# Mutating a minibinder against an SCP domain-containing protein

Target, an SCP domain-containing protein from Adineta steineri: MIHYDDDNDDDEEDDDDEDEGAQRCAEQMARTGKLEHSPAEMRNLGRQTLGENFSASFQSELTGEKMVRKWMKEGKRYMFGFDGRKDTENFTQSVWQASREIGVGRARSEDGNWWYGVVVFDPPGNIPNQYSNNVFLPADKA

Starting binder: RRPRVRRAEVDAPPLADAEPLDEFVFDDDAPDGAAQAYSFDGAAYFYRKRDGRTERLVIDFDDDQ

A model of the two together, with the target as the first chain:
């Protein structure tokens, strides 16, 4: 079999597998219209199920700034020193010290009205009993 | 189309040009690995200092610009 590869730019080696996982997750959310954690199999890269943050936006474009702004706002509800809850999980995963790499994906619903964004995290965060070592109290939080 | 993944480079935008994404602020005494989030030009950046190095992660979907 003769292969032809005439692309002049090599893809930079980086987080392609993580991006493919995040993109599949976003596309599934866009197809189902359900804003919920993707199946663990969809986020597994053969060693560990990745952490997952997600967001959606109606009609207006969902950008990285918009997603992270929403996720960081959850920090106002988080009780530092304690395990997180579902309503703070995007915040704690975002700042999770042990998570070092991410993959990002975004998709629109078929009718074009919804944007869905997903970020996956490797290693995963939000592990029970590990929050105090991974989520730090800021100096000026009142 | 595959979204572009961008790792933070050494030459990421200066923090003076970025906006904090929350009121969480760490000073020079921040714990190793504490993360701060900023926005610049529609992207989000996480910065953290670890073992004397600055790690940067970028969340951006804007490959049409």
């Amino acid at each position: 079999m003769i292969h032809y590869d005439d692309d002049n730019d090599d893809d930079e080696e980086d987080d392609d597998d993580e991006d493919e996982g995040a993109q599949r997750c976003a596309e599934q959310m866009a197809r189902t219209g359900k804003l919920e954690h993707s199946p663990a199999e969809m986020r597994n890269l053969g060693r560990q199920t990745l952490g997952e943050n997600f967001s959606a936006s109606f009609q207006s474009e969902l950008t990285g700034e918009k997603m992270v702004r929403k996720w960081m706002k959850e920090g106002k509800r988080y009780m530092f020193g304690f395990d997180g809850r579902k309503d703070t999980e995007n915040f704690t995963q975002s700042v999770w010290q042990a998570s070092r790499e991410i993959g990002v994906g975004r998709a629109r619903s078929e009718d074009g009205n919804w944007w869905y964004g997903v970020v996956v995290f490797d290693p995963p965060g939000n592990i029970p009993n590990q929050y105090s070592n991974n989520v730090f109290l800021p100096a000026d939080k009142a | 189309r595959r979204p572009r993944v961008r790792r933070a480079e050494v030459d990421a935008p200066p923090l003076a040009d970025a906006e904090p994404l929350d009121e969480f602020v760490f000073d020079d005494d921040a714990p190793d690995g504490a993360a701060q989030a900023y926005s610049f030009d529609g992207a989000a950046y996480f910065y953290r200092k670890r073992d004397g190095r600055t790690e940067r992660l970028v969340i951006d979907f804007d490959d049409d610009q």

All structures and binding effects here are computed estimates that still need experimental confirmation.

## Trial 1: P3L, D32M, F46E

Is this set of mutations predicted to gain affinity over the starting binder, the first template?

Result: No, predicted affinity falls sharply, and no reliable pose emerges. Binder P3 and D32 only graze the target, whereas F46 packs against target V68, M72 and S94. A charge in this largely nonpolar patch is the likeliest problem, though F46E is not tested alone.

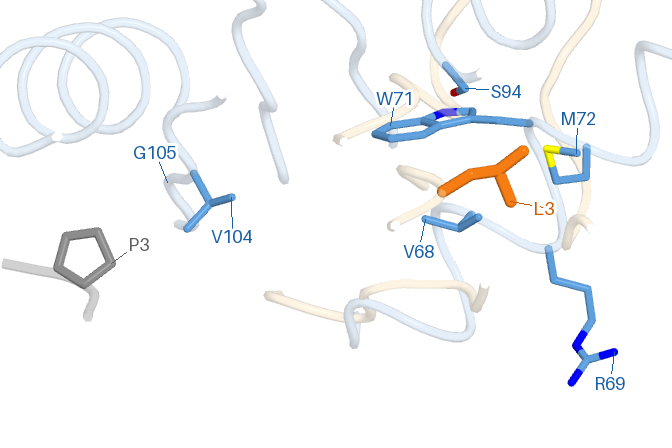
P3L overlaid on the template's pose, with target V68, R69 and M72 (old side chain gray, new orange, target residues blue). The close-ups each come from a single predicted structure, whose polar contacts are dashed; the text counts only contacts that most of the models share.

## Trial 2: D22M, F24G, G42D

Is this variant predicted to be the better binder?

Result: Yes, it is predicted better and becomes the template. Binder D22 touches target M72, but M22 also reaches F91 and V95, a greasy surface suited to methionine. G24 gives up the phenylalanine's packing, including on target M72 and F91, so M22 may be taking over that role. Binder D42 keeps the backbone hydrogen bond to target E65, adds one to G64 and rests on T63. The mutations share the credit.

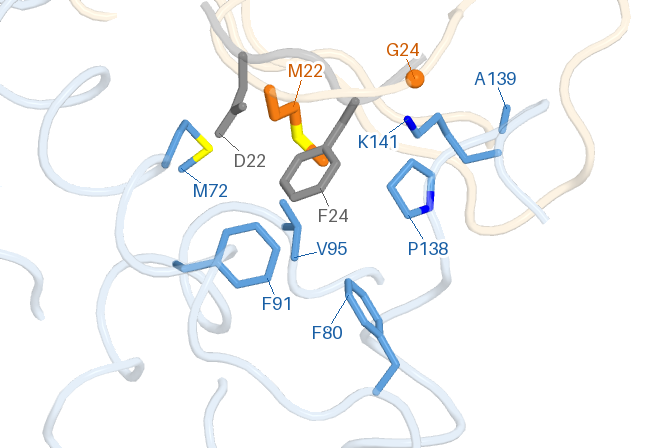
F24G and D22M, with target M72, F91, V95 and P138.

## Trial 3: G33K, D42E, E55D

Is this variant predicted to bind more strongly?

Result: No, it appears to bind far more weakly, with no dependable pose. Shortening binder E55 could strain its salt bridge with target R100, and lengthening D42 could disturb the loop beside target G64 and E65. Lysine also removes glycine's backbone freedom at binder position 33. The cause remains open.

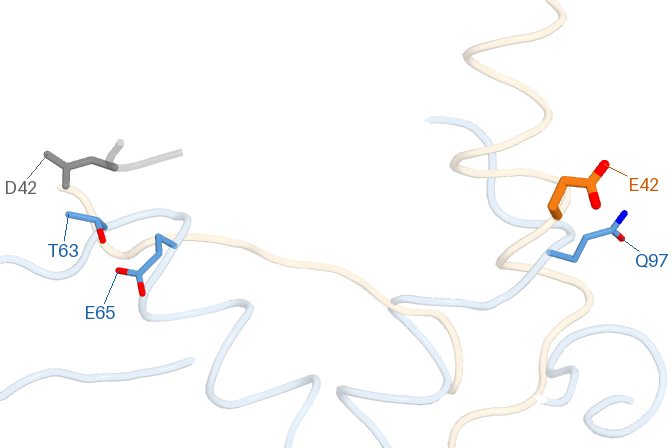
D42E overlaid on the template's pose, with target T63, E65 and Q97.

## Trial 4: L21A, V25A

Would these mutations make the binder bind any differently?

Result: Yes, much more weakly in the prediction, which finds no convincing pose. Binder L21 lies across target V68, R69 and M72, a span alanine probably cannot cover. Binder V25 bonds to target A139 through its backbone, which alanine retains, so L21A is the stronger suspect.

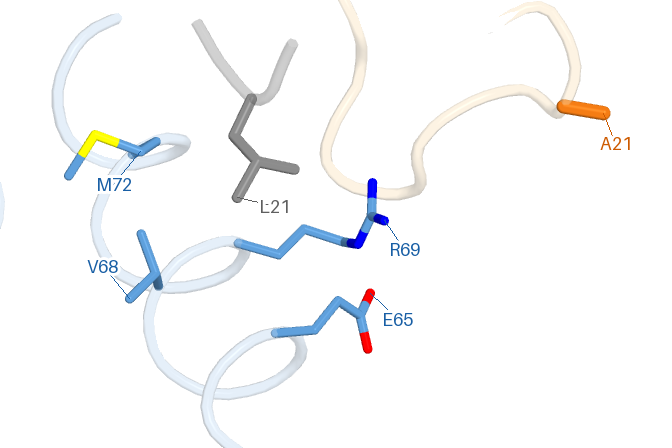
L21A overlaid on the template's pose, with target V68, R69 and M72.

## Trial 5: F46Q

Does F46Q affect how the binder binds?

Result: It seems to: predicted binding weakens greatly, and the pose becomes uncertain. Binder F46 projects from a strand onto target V68, S94 and F121. This lone mutation suggests that even an uncharged polar group is unwelcome there, probably because burial costs it hydrogen bonds to water.

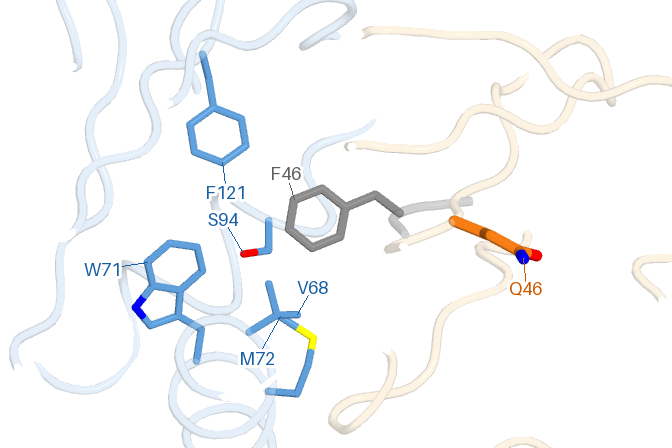
F46Q overlaid on the template's pose, with target V68, S94 and F121.

## Trial 6: F46L, Q65R

Is this pair predicted to gain affinity?

Result: Yes, predicted affinity improves, and both mutations enter the template. Binder L46 only brushes target V68, S94 and F121, where phenylalanine packs. R65, at the binder's end, loses glutamine's faint touch on target Q23 and R106. The contacts do not explain the gain, but position 46 seems to need nonpolar character more than an aromatic ring.

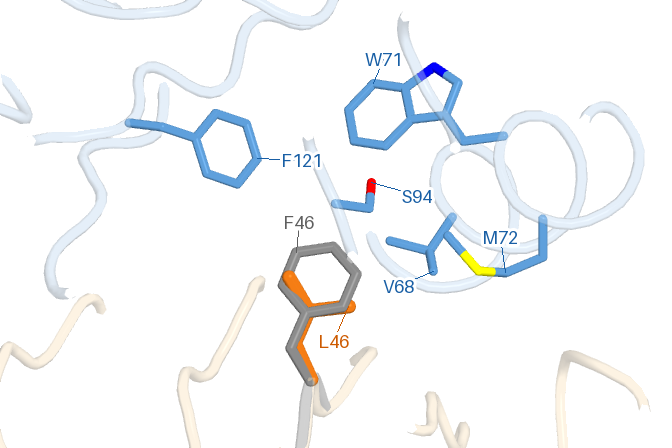
F46L, with target V68, S94 and F121.

## Trial 7: S39A

Is the S39A variant predicted to be the better binder?

Result: Yes, it is predicted better and is carried forward. Both side chains rest against target E65, while binder L57 loses contact with target R100. No new contact accounts for the improvement; perhaps alanine avoids the cost of partly burying a hydroxyl.

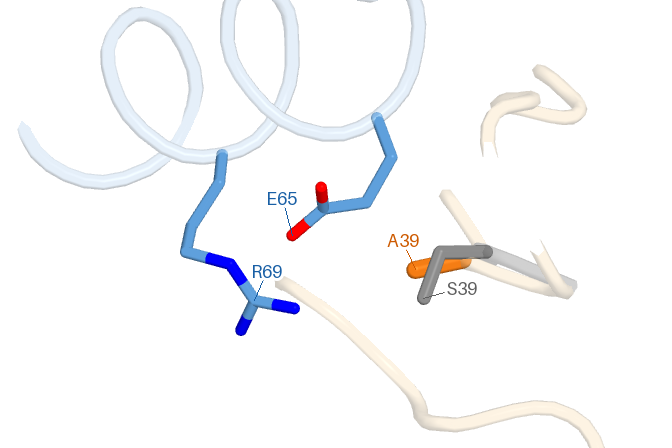
S39A, with target E65 and R69.

## Trial 8: R6Y, E55Q, D60W

Is this variant predicted to bind more strongly?

Result: No, it appears comparable, so the template stays. Binder Y6 loses arginine's salt bridge to target D19 and its contacts with I102 and V104. Binder Q55 trades a salt bridge with target R100 for packing and a hydrogen bond to that residue's backbone. W60, like the aspartate, hardly reaches target V104. The lost contacts may be dispensable, or offset by gains such as binder A34's new backbone bond to target Q97.

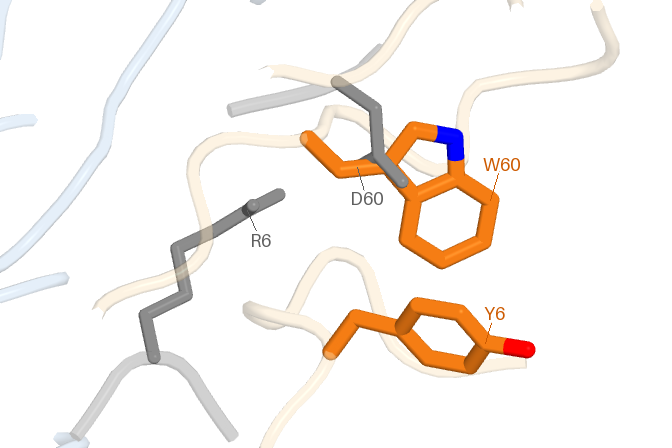
R6Y and D60W, with the old binder overlaid on the new pose and no target residue close enough to draw.

## Trial 9: R7Y, D42Y, V58F, I59Y

Would these mutations change binding relative to the template?

Result: Yes, modelled binding is much weaker, and the pose shifts. Binder Y7 loses arginine's salt bridge with target E101, and Y42 loses the backbone bonds to target G64 and E65. F58 makes no lasting contact. Y59 still meets target V68, I102 and V119, but may be too bulky for isoleucine's place. No single mutation can be blamed.

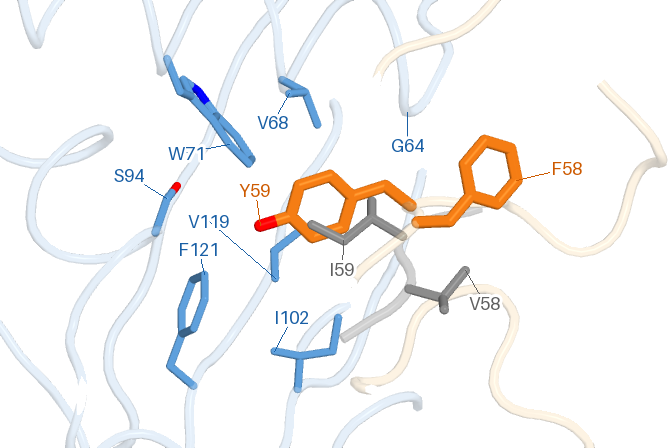
I59Y and V58F, with target V68, I102 and V119.

## Trial 10: A44R

Does A44R affect binding?

Result: It seems to: predicted binding weakens greatly. Binder A44 sits against V68 on a target helix. Arginine also reaches target G64 and E65, but binder D42 loses its hold on T63 and G64, and binder F61 leaves G64. The long side chain probably crowds its neighbors off the target.

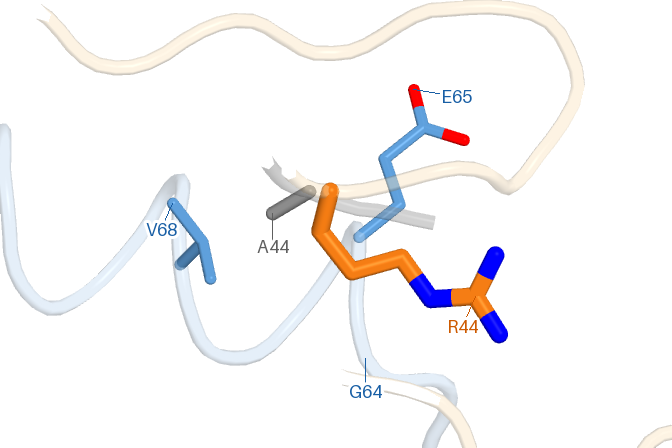
A44R, with target G64, E65 and V68.

## Trial 11: E23D, A44Q

Is this pair predicted to gain affinity?

Result: No, predicted affinity drops steeply. Binder position 23 only skims target K76 and P138 with either acid. Q44 adds a hydrogen bond to the backbone of target E65, yet binder D42 again loses target T63 and G64. The resemblance to A44R points to crowding at position 44.

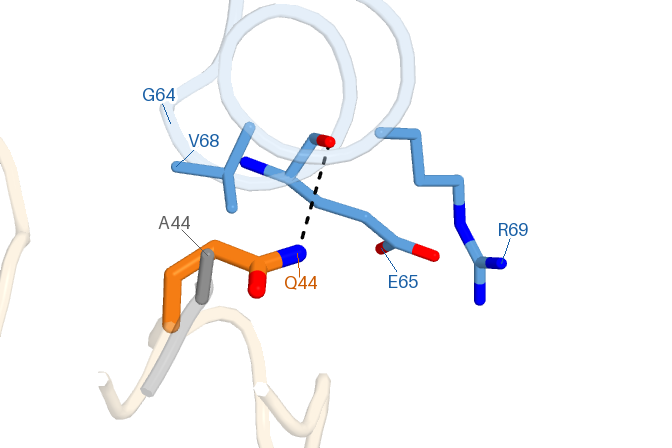
A44Q, with target G64, E65, V68 and R69.

## Trial 12: D42N, K49E

Is this variant predicted to be the better binder?

Result: No, it is predicted worse. Binder N42 keeps the aspartate's contacts, and E49 loses only a light touch on target Q97. Elsewhere, binder M22 leaves target F91, L46 leaves S94, and R48 loses its bond to S99. These indirect losses may outweigh gains such as a salt bridge from binder E23 to target K141.

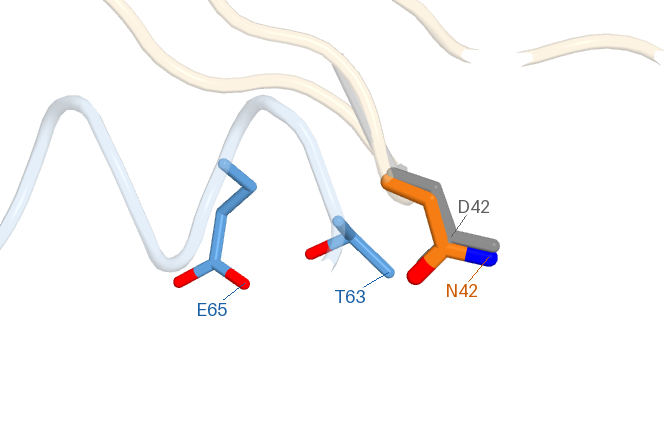
D42N, with target T63 and E65.

## Trial 13: L21G, A35S, A44S

Is this variant predicted to bind more strongly?

Result: No, it appears far weaker and has no trustworthy pose. Glycine strips away binder L21's packing on target V68, R69 and M72, while the serines bring hydroxyls to where alanines meet target V95 and V68. Each could plausibly weaken the nonpolar interface.

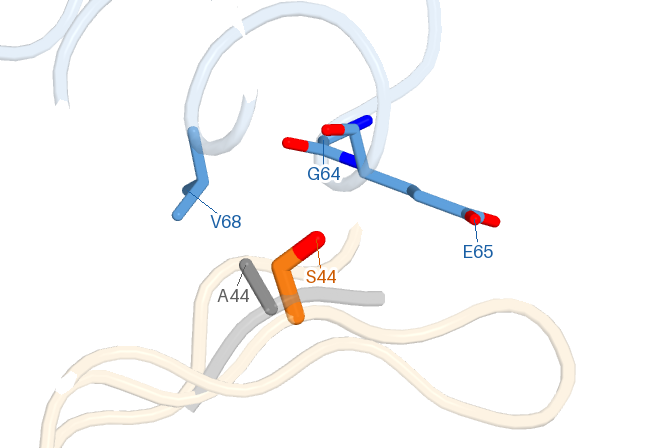
A44S, with target G64, E65 and V68.

## Trial 14: E19K

Would E19K make the binder bind any differently?

Result: No, predicted binding is essentially unchanged, and the template keeps E19. That glutamate forms a salt bridge with target R69, whereas lysine finds no stable partner. The bridge seems to contribute little, as is common when water competes for charged groups.

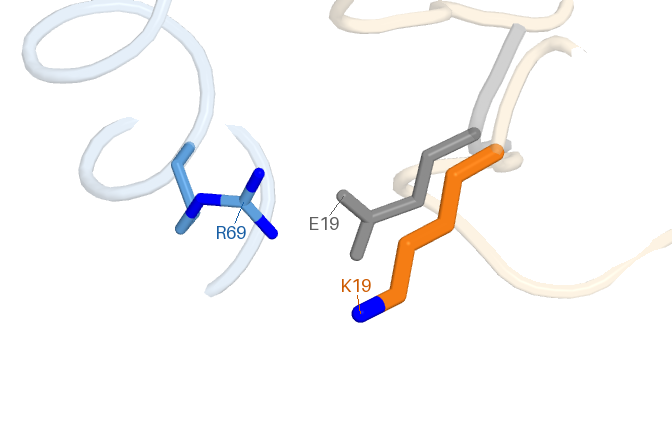
E19K, with target R69.

## Trial 15: A8L, E23D, D63P, R65Q

Do these mutations affect binding?

Result: They seem to: predicted binding improves, and all enter the template. Binder A8 packs on target R100 and bonds to its backbone; L8 loses that bond but extends the packing to E101. Binder D23 settles onto target P138, while position 63 still has no lasting contact. The restored binder Q65 hydrogen-bonds to target Q23 and, through its backbone, to R106. Individual contributions are unresolved.

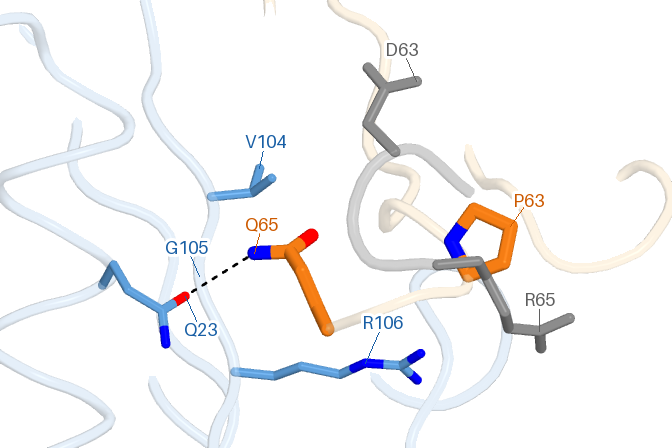
R65Q and D63P, with the old binder overlaid on the new pose, and target Q23, V104 and R106.

## Trial 16: D23M, D41N, I59N

Is this set predicted to gain affinity?

Result: No, predicted affinity falls sharply, leaving no credible pose. Binder D23 rests on target P138, and D41 scarcely meets E65. Binder I59 nestles among target V68, I102, V104 and V119, so a polar amide there is the most plausible culprit.

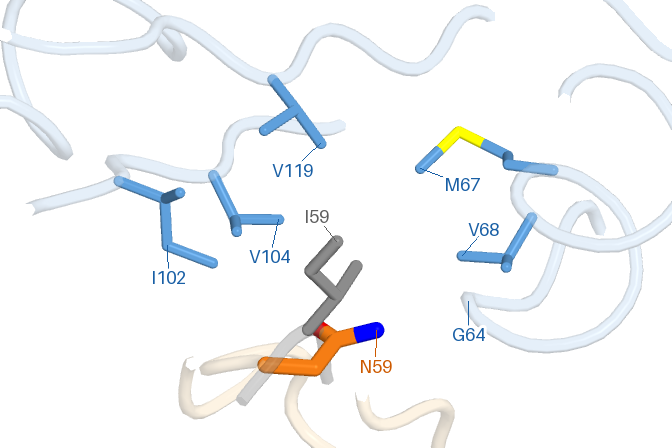
I59N, with target V68, I102, V104 and V119.

## Trial 17: F26V, Y38E, R48K

Is this variant predicted to be the better binder?

Result: No, it is predicted far worse and adopts a different pose. Binder R48 hydrogen-bonds to the backbone of target S94 and S99; lysine bonds to S94 and W96 instead, so keeping the charge may not suffice. Binder positions 26 and 38 have no persistent target contact before or after, but could affect the fold.

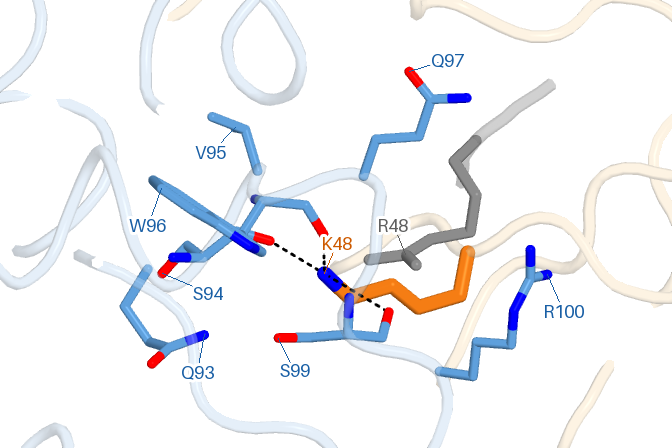
R48K, with target S94, W96 and S99.

## What this target wants from a binder

The best design comes from trial 15 and is predicted to bind far better than the start: RRPRVRRLEVDAPPLADAEPLMDGVFDDDAPDGAAQAYAFDDAAYLYRKRDGRTERLVIDFDPDQ

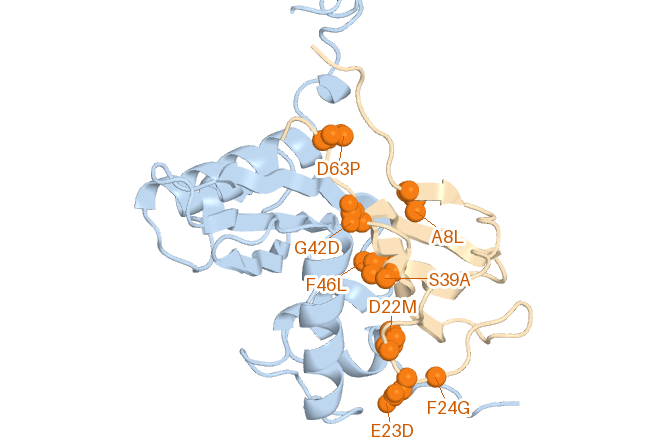
The final complex, with the target pale blue, the binder pale orange and side chains that differ from the start as orange spheres.

The predictions favor nonpolar coverage of two neighboring surfaces. On the target's helices, binder L21 and M22 cover V68, M72, F91 and V95, with L46 against S94. On its strands, binder L57, I59 and F61 cover I102, V104 and V119. Alanine suits the close approaches at binder positions 35, 37, 39 and 44, with the clearest evidence at 39 and 44.

The favored polar contacts often involve the target's backbone: binder D42 bonds to G64 and E65, and R48 to S94 and S99. Salt bridges appear more negotiable, especially binder E19's with target R69.

The predictions argue most directly against a polar side chain at binder position 46 or a long one at 44. From combined mutations only, they also discourage shrinking L21, putting asparagine or tyrosine at 59, and replacing R48 with lysine.